# Design review: an antibody Fv against a Rhodococcus DUF7572 domain-containing protein

Target sequence: MPTATRIGTDIGGYAGVAHHYRLSEPLDGHDLVVVFAVDMPGTQHDETVIVGAREDGSAHLMNRLPGSLVGWADHEKALALAGYNVVDAVPDEGTSVDV

Starting Fv: VH: QVQLVQSGAEVKKPGASVKVSCKASGYTFTDYGMHWVRQAPGQGLEWIGYIDKDGDTTYYNQKFKNRVTMTRDTSTSTAYMELSRLRSEDTAVYYCARDDLDEDDDGEAMDIWGQGTTLTVSS VL: DIQMTQSPSSLSASVGDRVTITCKASQSEKYKYLTSYNWYQQKPGKAPKLLIYAASNLQSGVPSRFSGSGSGTDFTLTISPVQAEDFATYYCQQMVLSVSTFGAGTKLELK

A model of the two together, with the target as the first chain:
């Protein structure tokens, strides 16, 4: 199962709440993405958008990637639609999350 | 060669609708989104909206929401804009323009434009 | 709300002059990583033509006498030296995730 590991939380430079993820398998050629949830300029509904990103959190490609969705502000759902299970960092030593 | 060829001039009465076509050639139509932009006589450029490469996402300028619909037909490589409930102030030249993303420079711009379609709305 | 304030609204120049046109965006930090600033040329009866994208990159086929610069909210198009074919109207644009706003335009006229 492809995974998305959150490597940054609520990063700046994006509209809304933006999280930075490393992907175990590329999404349209991107190993890193930012997912942000925003009321898009010129629309009247919430969107959750996936864009390609760099290690510093800047956008690499300013196009919506697969998994982007309208009407919901849900980072994990957008990544799940793209085919990724979100994996949070957990404390070492005998705790892990599998899904 | 890459080009966008638009449908011909239209004359309409207030309250009618118009549907403008924009046929693409010389590139892979499904790799690019499309914008629509208008220009009233003697005026500047006014963005109307955008439809993505798959036709799944549309953004409309709030000024035109409820009166504009954008569609695309991948089998004919043609984008469409329909504007309803026409008013005299909708008299303008309507352009389609290809949305181009420059991966290396993180740019997004309208790199190829149609020739324009003149709409005249008069009683 | 995205707005582009373009100045001047018009200017006169002679062939050989250096001309500078400016645009100011209403917001920069909110959309910092999502924004492209572009410049277009339009001649009467013709469609606009892309000159500069992402603030400073010259579109293919555009002469090097055109240049773009700027950072934050302040953006500049420079034409040096002005040629006879450059008398036209110029528009700046802010593009944020495919949502576009144009400046009001600057008409460059022969003096």
């Amino acid at each position: 199962m492809p995974t998305a590991t959150r490597i940054g939380t609520d990063i700046g430079g994006y509209a809304g709440v933006a999280h930075h993820y490393r992907l175990s398998e590329p999404l349209d050629g991107h190993d890193l993405v930012v997912v942000f949830a925003v009321d898009m300029p010129g629309t009247q509904h919430d969107e959750t958008v996936i864009v390609g990103a760099r290690e510093d959190g800047s956008a690499h490609l300013m196009n919506r990637l697969p998994g982007s969705l309208v009407g919901w502000a849900d980072h994990e759902k957008a990544l799940a639609l793209a085919g990724y299970n979100v994996v949070d960092a957990v404390p070492d030593e005998g705790t892990s999350v599998d899904v | 060669q890459v080009q966008l060829v638009q449908s011909g001039a239209e004359v309409k009465k207030p309250g009618a609708s118009v549907k403008v076509s924009c046929k693409a050639s010389g590139y892979t139509f499904t790799d690019y989104g499309m914008h629509w932009v208008r220009q009233a006589p003697g005026q500047g450029l006014e963005w109307i909206g955008y439809i993505d490469k798959d036709g799944d996402t549309t953004y409309y300028n709030q000024k035109f929401k409820n009166r504009v619909t954008m569609t695309r037909d991948t089998s004919t490589s043609t984008a469409y804009m329909e504007l309803s409930r026409l008013r005299s102030e909708d008299t303008a030249v309507y352009y389609c323009a290809r949305d181009d993303l420059d991966e290396d420079d993180d740019g997004e711009a309208m790199d190829i434009w149609g020739q324009g379609t003149t709409l005249t709305v008069s009683s | 709300d995205i707005q582009m304030t373009q100045s001047p609204s018009s200017l006169s120049a002679s062939v050989g002059d250096r001309v500078t046109i400016t645009c100011k965006a209403s917001q920069s930090e909110k959309y910092k990583y999502l924004t492209s600033y572009n410049w277009y040329q339009q001649k009467p009866g013709k469609a606009p033509k892309l000159l500069i994208y992402a603030a400073s990159n010259l579109q293919s086929g555009v002469p090097s006498r055109f240049s773009g610069s700027g950072s934050g909210t302040d953006f500049t198009l420079t034409i040096s030296p002005v040629q006879a074919e450059d008398f036209a109207t110029y528009y700046c644009q802010q593009m944020v995730l495919s949502v576009s706003t144009f400046g009001a335009g600057t008409k460059l006229e022969l003096k």

The site consists mostly of loops around target strand residues F36, V49 and V51, with two methionines, M40 and M62, and charges including E47, R54 and R64. Binder residues carry a VH or VL prefix, and unprefixed residues are the target's. Numbering is sequential along each chain, not an antibody scheme. All structures and outcomes come from computation rather than experiment.

## 1. CDR-H3

The binder is altered by VH E108->D, and its predicted grip stays about the same. Either acidic side chain only grazes M62. VH Q62 gains packing on G42 and T43, but the starting design remains the incumbent.

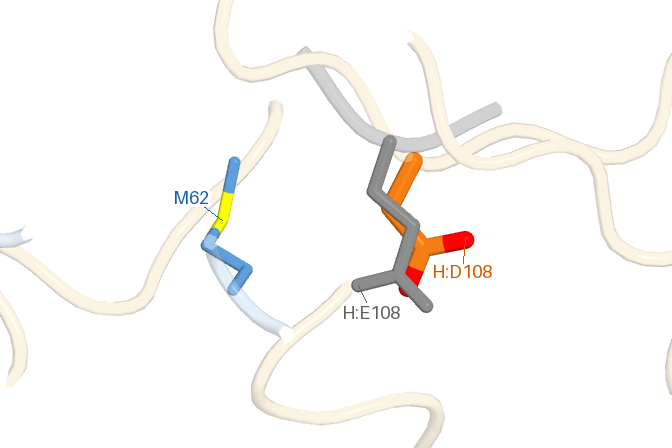
VH E108->D beside M62, with the old side chain gray, the new one orange and target residues blue. The close-ups each come from a single predicted structure, whose polar contacts are dashed; some don't hold up in repeat predictions, and the text doesn't count them.

## 2. CDR-H2

Once VH G55->S is introduced, the Fv becomes a tighter predicted binder and the new incumbent. Neither residue holds a target contact, so the effect is presumably indirect. VH K53 gains a hydrogen bond to N63 and VL L97 reaches M62, while some packing on M40 and P41 is lost.

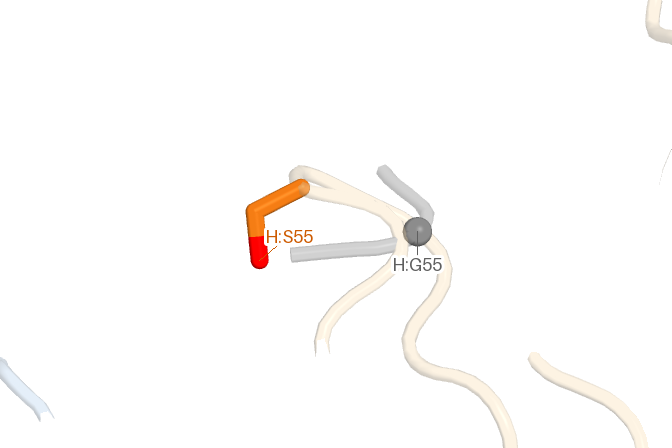
VH G55->S, with no target residue near enough to draw.

## 3. CDR-H3, L1 and L3

Variant VH E103->T/VH G107->K/VL Y31->F/VL L97->T brings a large predicted affinity loss. No reliable pose emerges. In the incumbent, VL L97 lies against F36, M40, V49, M62 and R64, a largely hydrophobic patch that a smaller, polar threonine probably suits poorly.

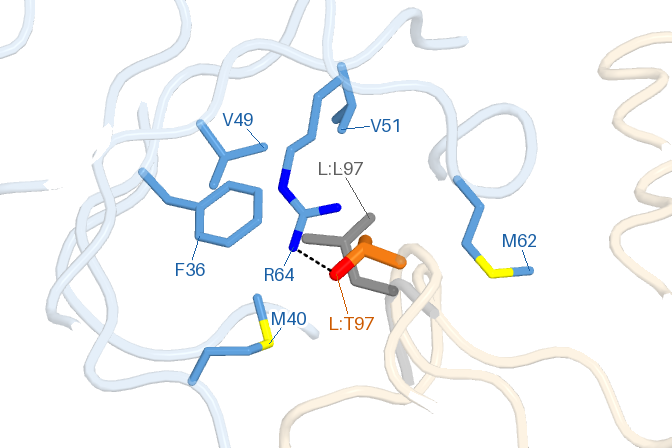
VL L97->T among F36, M40, V49 and M62.

## 4. CDR-H3 and L1

The substitutions VH E103->Y/VL K30->L/VL Y33->N loosen the modelled grip. VL N33 keeps the backbone hydrogen bond with G13 and adds a bond to G12, but lacks the ring's packing on G12 and S58. The VH K53 bond to N63 also goes. These losses may outweigh the new contact of VH Y103 with L61.

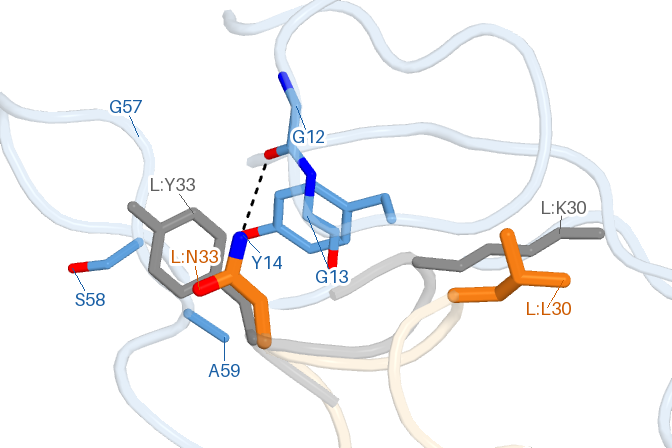
VL Y33->N/VL K30->L near G12, G13, Y14 and S58.

## 5. CDR-H2, H3 and L1

With VH D56->I/VH D99->E/VH G107->Y/VL K30->Y, the Fv becomes a weaker predicted binder. VL Y30 gains packing on A15 and a hydrogen bond to the G16 backbone, while VH K53 loses N63. The substituted VH residues touch little or nothing, leaving the cause unclear.

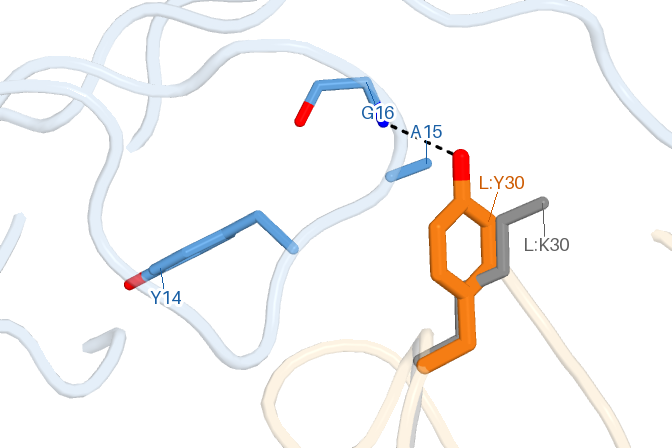
VL K30->Y beside Y14, A15 and G16.

## 6. CDR-H3 and L1

Variant VH D111->N/VL Y33->G/VL T35->S loses predicted affinity. Glycine removes the ring that covers G12, G13, Y14 and S58, and both VL G33 and VL K32 lack the incumbent's backbone bonds with G13. The tyrosine may help hold this loop in register, though it is not tested alone here.

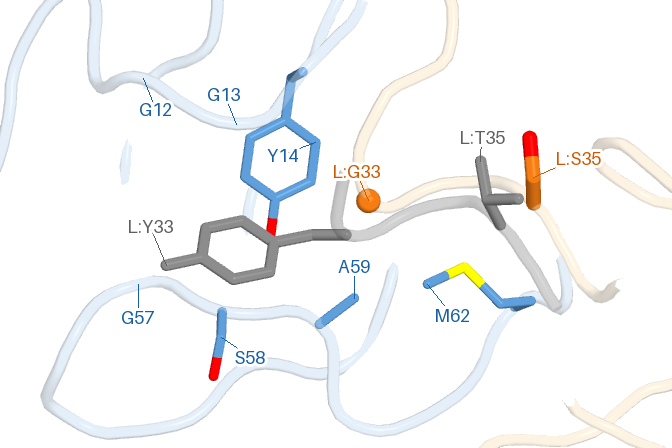
VL Y33->G/VL T35->S near G13, Y14, S58 and M62.

## 7. CDR-H2, H3 and L3

Altering the binder by VH D54->E/VH G107->P/VL V96->T weakens its predicted hold. VH E54 comes close to D28, where like charges may repel, and proline may constrain CDR-H3. VL T96 keeps valine's contact with M40, but VL I2 leaves P41 and VL L97 leaves M62.

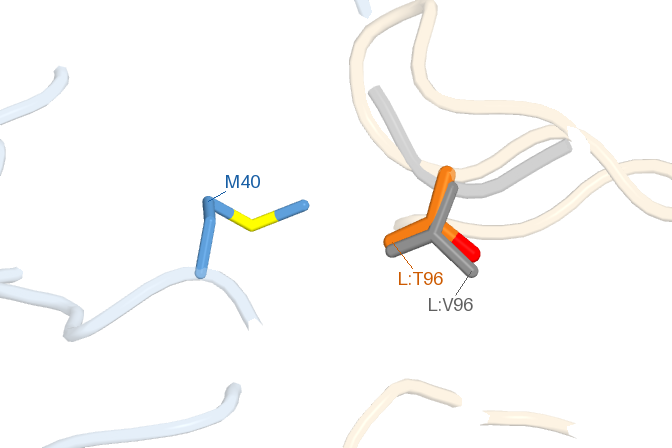
VL V96->T beside M40.

## 8. CDR-H3

Once VH G107->L is introduced, predicted binding is weaker. Leucine, like glycine, only brushes M62, so the contacts offer no explanation. Variants carrying lysine, tyrosine or proline here also fall behind, suggesting that the loop benefits from glycine's small size or backbone freedom.

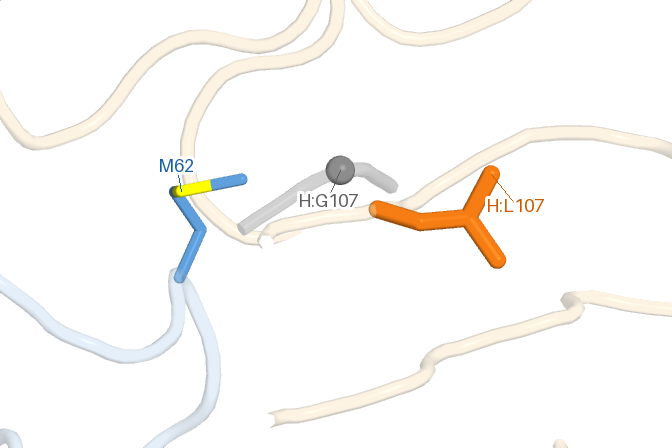
VH G107->L beside M62.

## 9. CDR-L3

Variant VL V96->M gives rough parity in predicted affinity, and the incumbent stays. The longer methionine keeps M40 and reaches P41, while VL Y31 loses P41. This looks like an exchange of contacts with little net benefit.

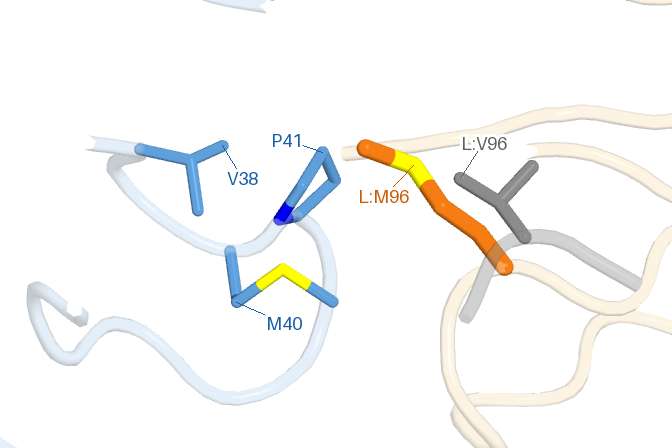
VL V96->M near V38, M40 and P41.

## 10. CDR-H2, L1 and L3

The substitutions VH T58->Y/VH Y59->L/VL E29->Y/VL L97->Q greatly loosen the predicted grip. The complex cannot be placed with confidence, so explanations are tentative. Leucine cannot reproduce the hydrogen bonds of VH Y59 to E47 and R64, and VL Q97 would bring a polar amide to the hydrophobic patch.

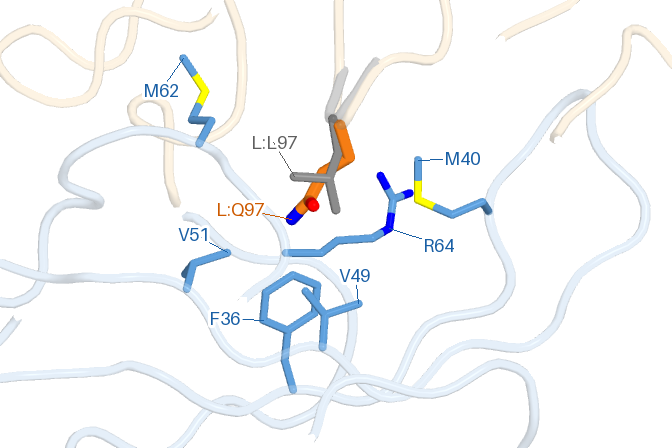
VL L97->Q, overlaid on the earlier design's pose, among F36, M40, V49 and M62.

## 11. CDR-H3, L1 and L3

With VH D102->Y/VL S36->T/VL V96->T/VL L97->F, the Fv becomes a tighter predicted binder, and all four substitutions carry forward. VL F97 covers the same residues as leucine, though its backbone bond to R64 is lost. An aromatic ring plausibly fills the space between F36 and the methionines better.

VL T36 now rests on M62, VL T96 retains M40, and VH Y102 only skims L61. At R64, VH D52 gains a salt bridge as VH Y59 loses packing. No single substitution can take the credit.

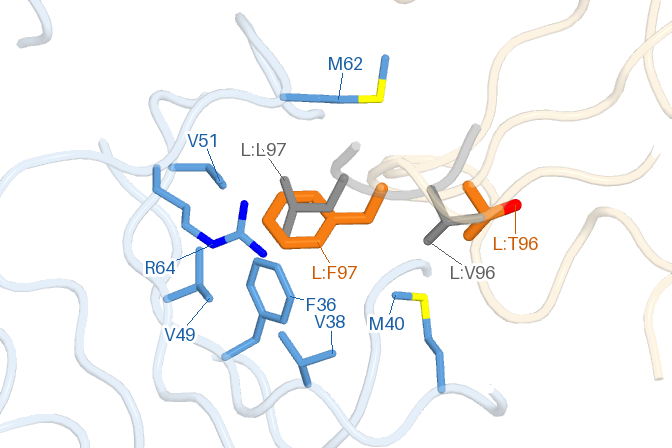
VL L97->F/VL V96->T among F36, M40, V49, M62 and R64.

## 12. CDR-H2, H3, L1 and L3

Variant VH D52->Q/VH Y102->A/VL Y31->L/VL F97->Q shows a large predicted affinity loss. Neutral VH Q52 gives up the R64 salt bridge, VL L31 loses A15 and M40, and VL Q97 retains only F36 and M40. Lost charge pairing and lost hydrophobic coverage probably both contribute.

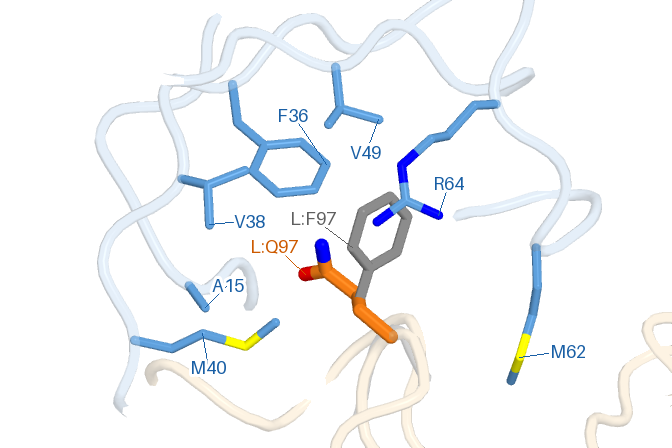
VL F97->Q among F36, M40, V49, M62 and R64.

## 13. CDR-H2, H3 and L1

The binder is altered by VH T58->Q/VH D106->N/VL Y33->A, and its modelled hold weakens sharply. Uncharged VH N106 forfeits the R54 salt bridge and packing on H60. VL A33 reaches only G13, whereas tyrosine spans the G12–Y14 and G57–S58 loops. Either loss could matter.

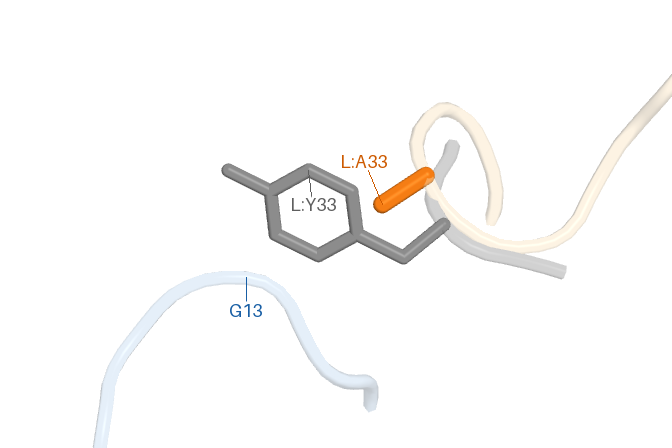
VL Y33->A beside G13, with the old binder overlaid on the new pose.

## 14. CDR-L1

Once VL Y33->T is introduced, the Fv is expected to bind far more weakly. Threonine still touches and hydrogen-bonds to G13, but loses G12, Y14, G57 and S58. A new salt bridge from VL K30 to D39 does not compensate. This isolated substitution points to the ring's broad packing, consistent with the asparagine, glycine and alanine variants.

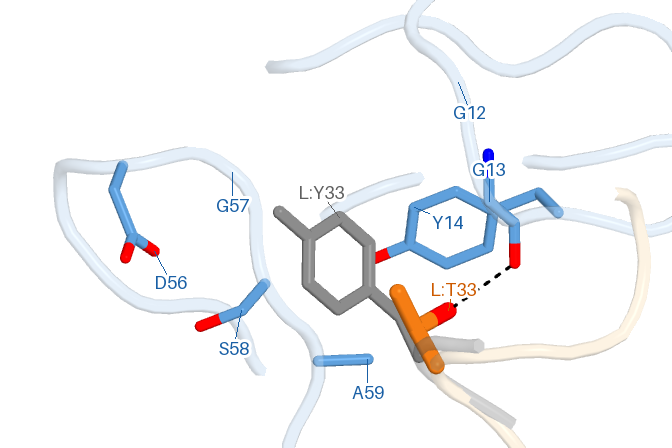
VL Y33->T near G12, G13, Y14, G57 and S58.

## 15. CDR-H2, L1 and L3

Variant VH Y59->L/VL K30->E/VL Y31->W/VL F97->Y drops steeply in predicted affinity. VH L59 loses the hydrogen bonds to E47 and R64. VL Y97 bonds to the R64 backbone and reaches V51 and N63, but leaves F36. These losses may outweigh the new backbone bonds of VL E30 and the packing of VL W31 on V38 and P41.

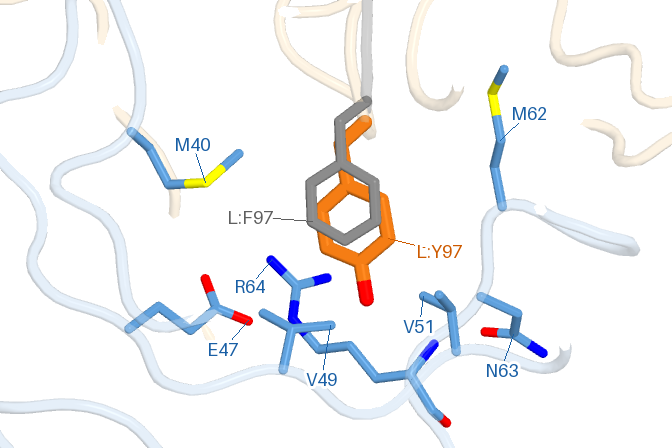
VL F97->Y near M40, V49, V51, M62, N63 and R64.

## 16. CDR-H2, H3 and L3

The substitutions VH Y59->W/VH D106->E/VL F97->G leave the predicted grip much looser, with no dependable pose. Glycine offers the hydrophobic patch no side chain, tryptophan lacks tyrosine's hydroxyl, and glutamate lengthens the acid facing R54. Their effects cannot be separated.

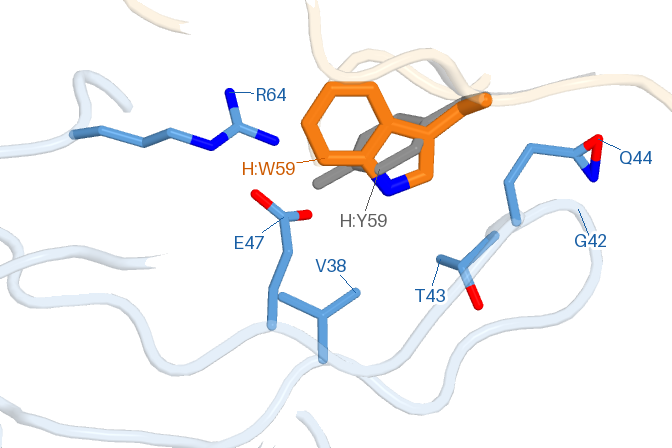
VH Y59->W, overlaid on the earlier design's pose, near T43, E47 and R64.

## 17. CDR-H2, H3 and L1

With VH T57->V/VH E103->K/VL T36->S, the Fv becomes a tighter predicted binder and takes over as incumbent. VH V57 rests against E47, whereas threonine contacts H45. VH K103 and the restored VL S36 ease away from L61 and M62, respectively. The valine contact is a plausible contributor, but it is not isolated here.

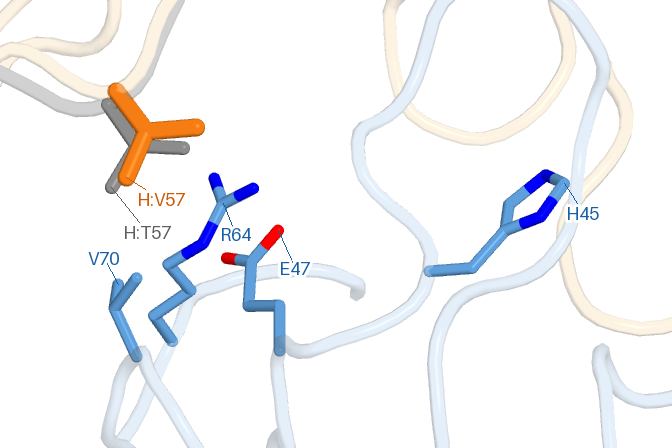
VH T57->V near H45, E47, R64 and V70.

## 18. CDR-H2

Variant VH V57->A loses predicted affinity. Alanine only skims E47 and its neighbors, and new packing of VH K103 on L61 does not make up for it. Valine's extra methyl groups appear to supply useful reach.

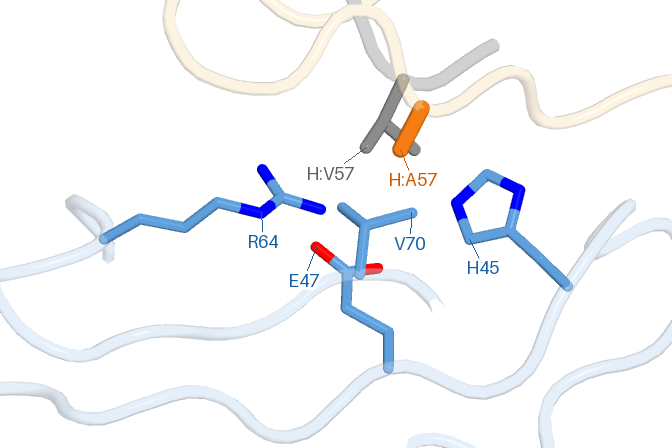
VH V57->A near H45, E47, R64 and V70.

## The resulting design

Variant 17 is the best overall, with predicted binding far better than the start. It carries VH G55->S/VH T57->V/VH D102->Y/VH E103->K/VL V96->T/VL L97->F, and its interface is modelled with confidence.

Final Fv: VH: QVQLVQSGAEVKKPGASVKVSCKASGYTFTDYGMHWVRQAPGQGLEWIGYIDKDSDVTYYNQKFKNRVTMTRDTSTSTAYMELSRLRSEDTAVYYCARDDLYKDDDGEAMDIWGQGTTLTVSS VL: DIQMTQSPSSLSASVGDRVTITCKASQSEKYKYLTSYNWYQQKPGKAPKLLIYAASNLQSGVPSRFSGSGSGTDFTLTISPVQAEDFATYYCQQMTFSVSTFGAGTKLELK

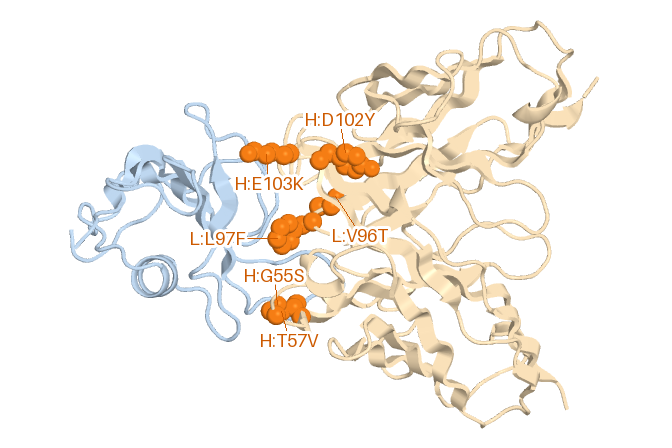
The final complex, with the target pale blue, the binder pale orange and side chains that differ from the start as orange spheres.

## What this target wants

The predictions favor two aromatic anchors. VL Y33, the better established, spans the G12–Y14 and G57–S58 loops. VL F97 occupies the hydrophobic patch of F36, V38, M40, V49 and M62, where leucine also serves. VL Y31 and VL L34 extend this packing, and the VL K32 backbone pairs with G13.

On the heavy chain, they favor keeping the acids VH D52 and VH D106 opposite R64 and R54, and the hydrogen bonds from VH Y59 to E47 and R64 and from VH K53 to N63, although none is tested alone. Single substitutions support valine over alanine at VH 57, serine over glycine at VH 55, and glycine over leucine at VH 107.

The predictions argue against small, nonaromatic residues at VL 33 and, less directly, against polar residues or glycine at VL 97 and any replacement of VH Y59. Extra contacts at the rim do not appear to repay the loss of an anchor.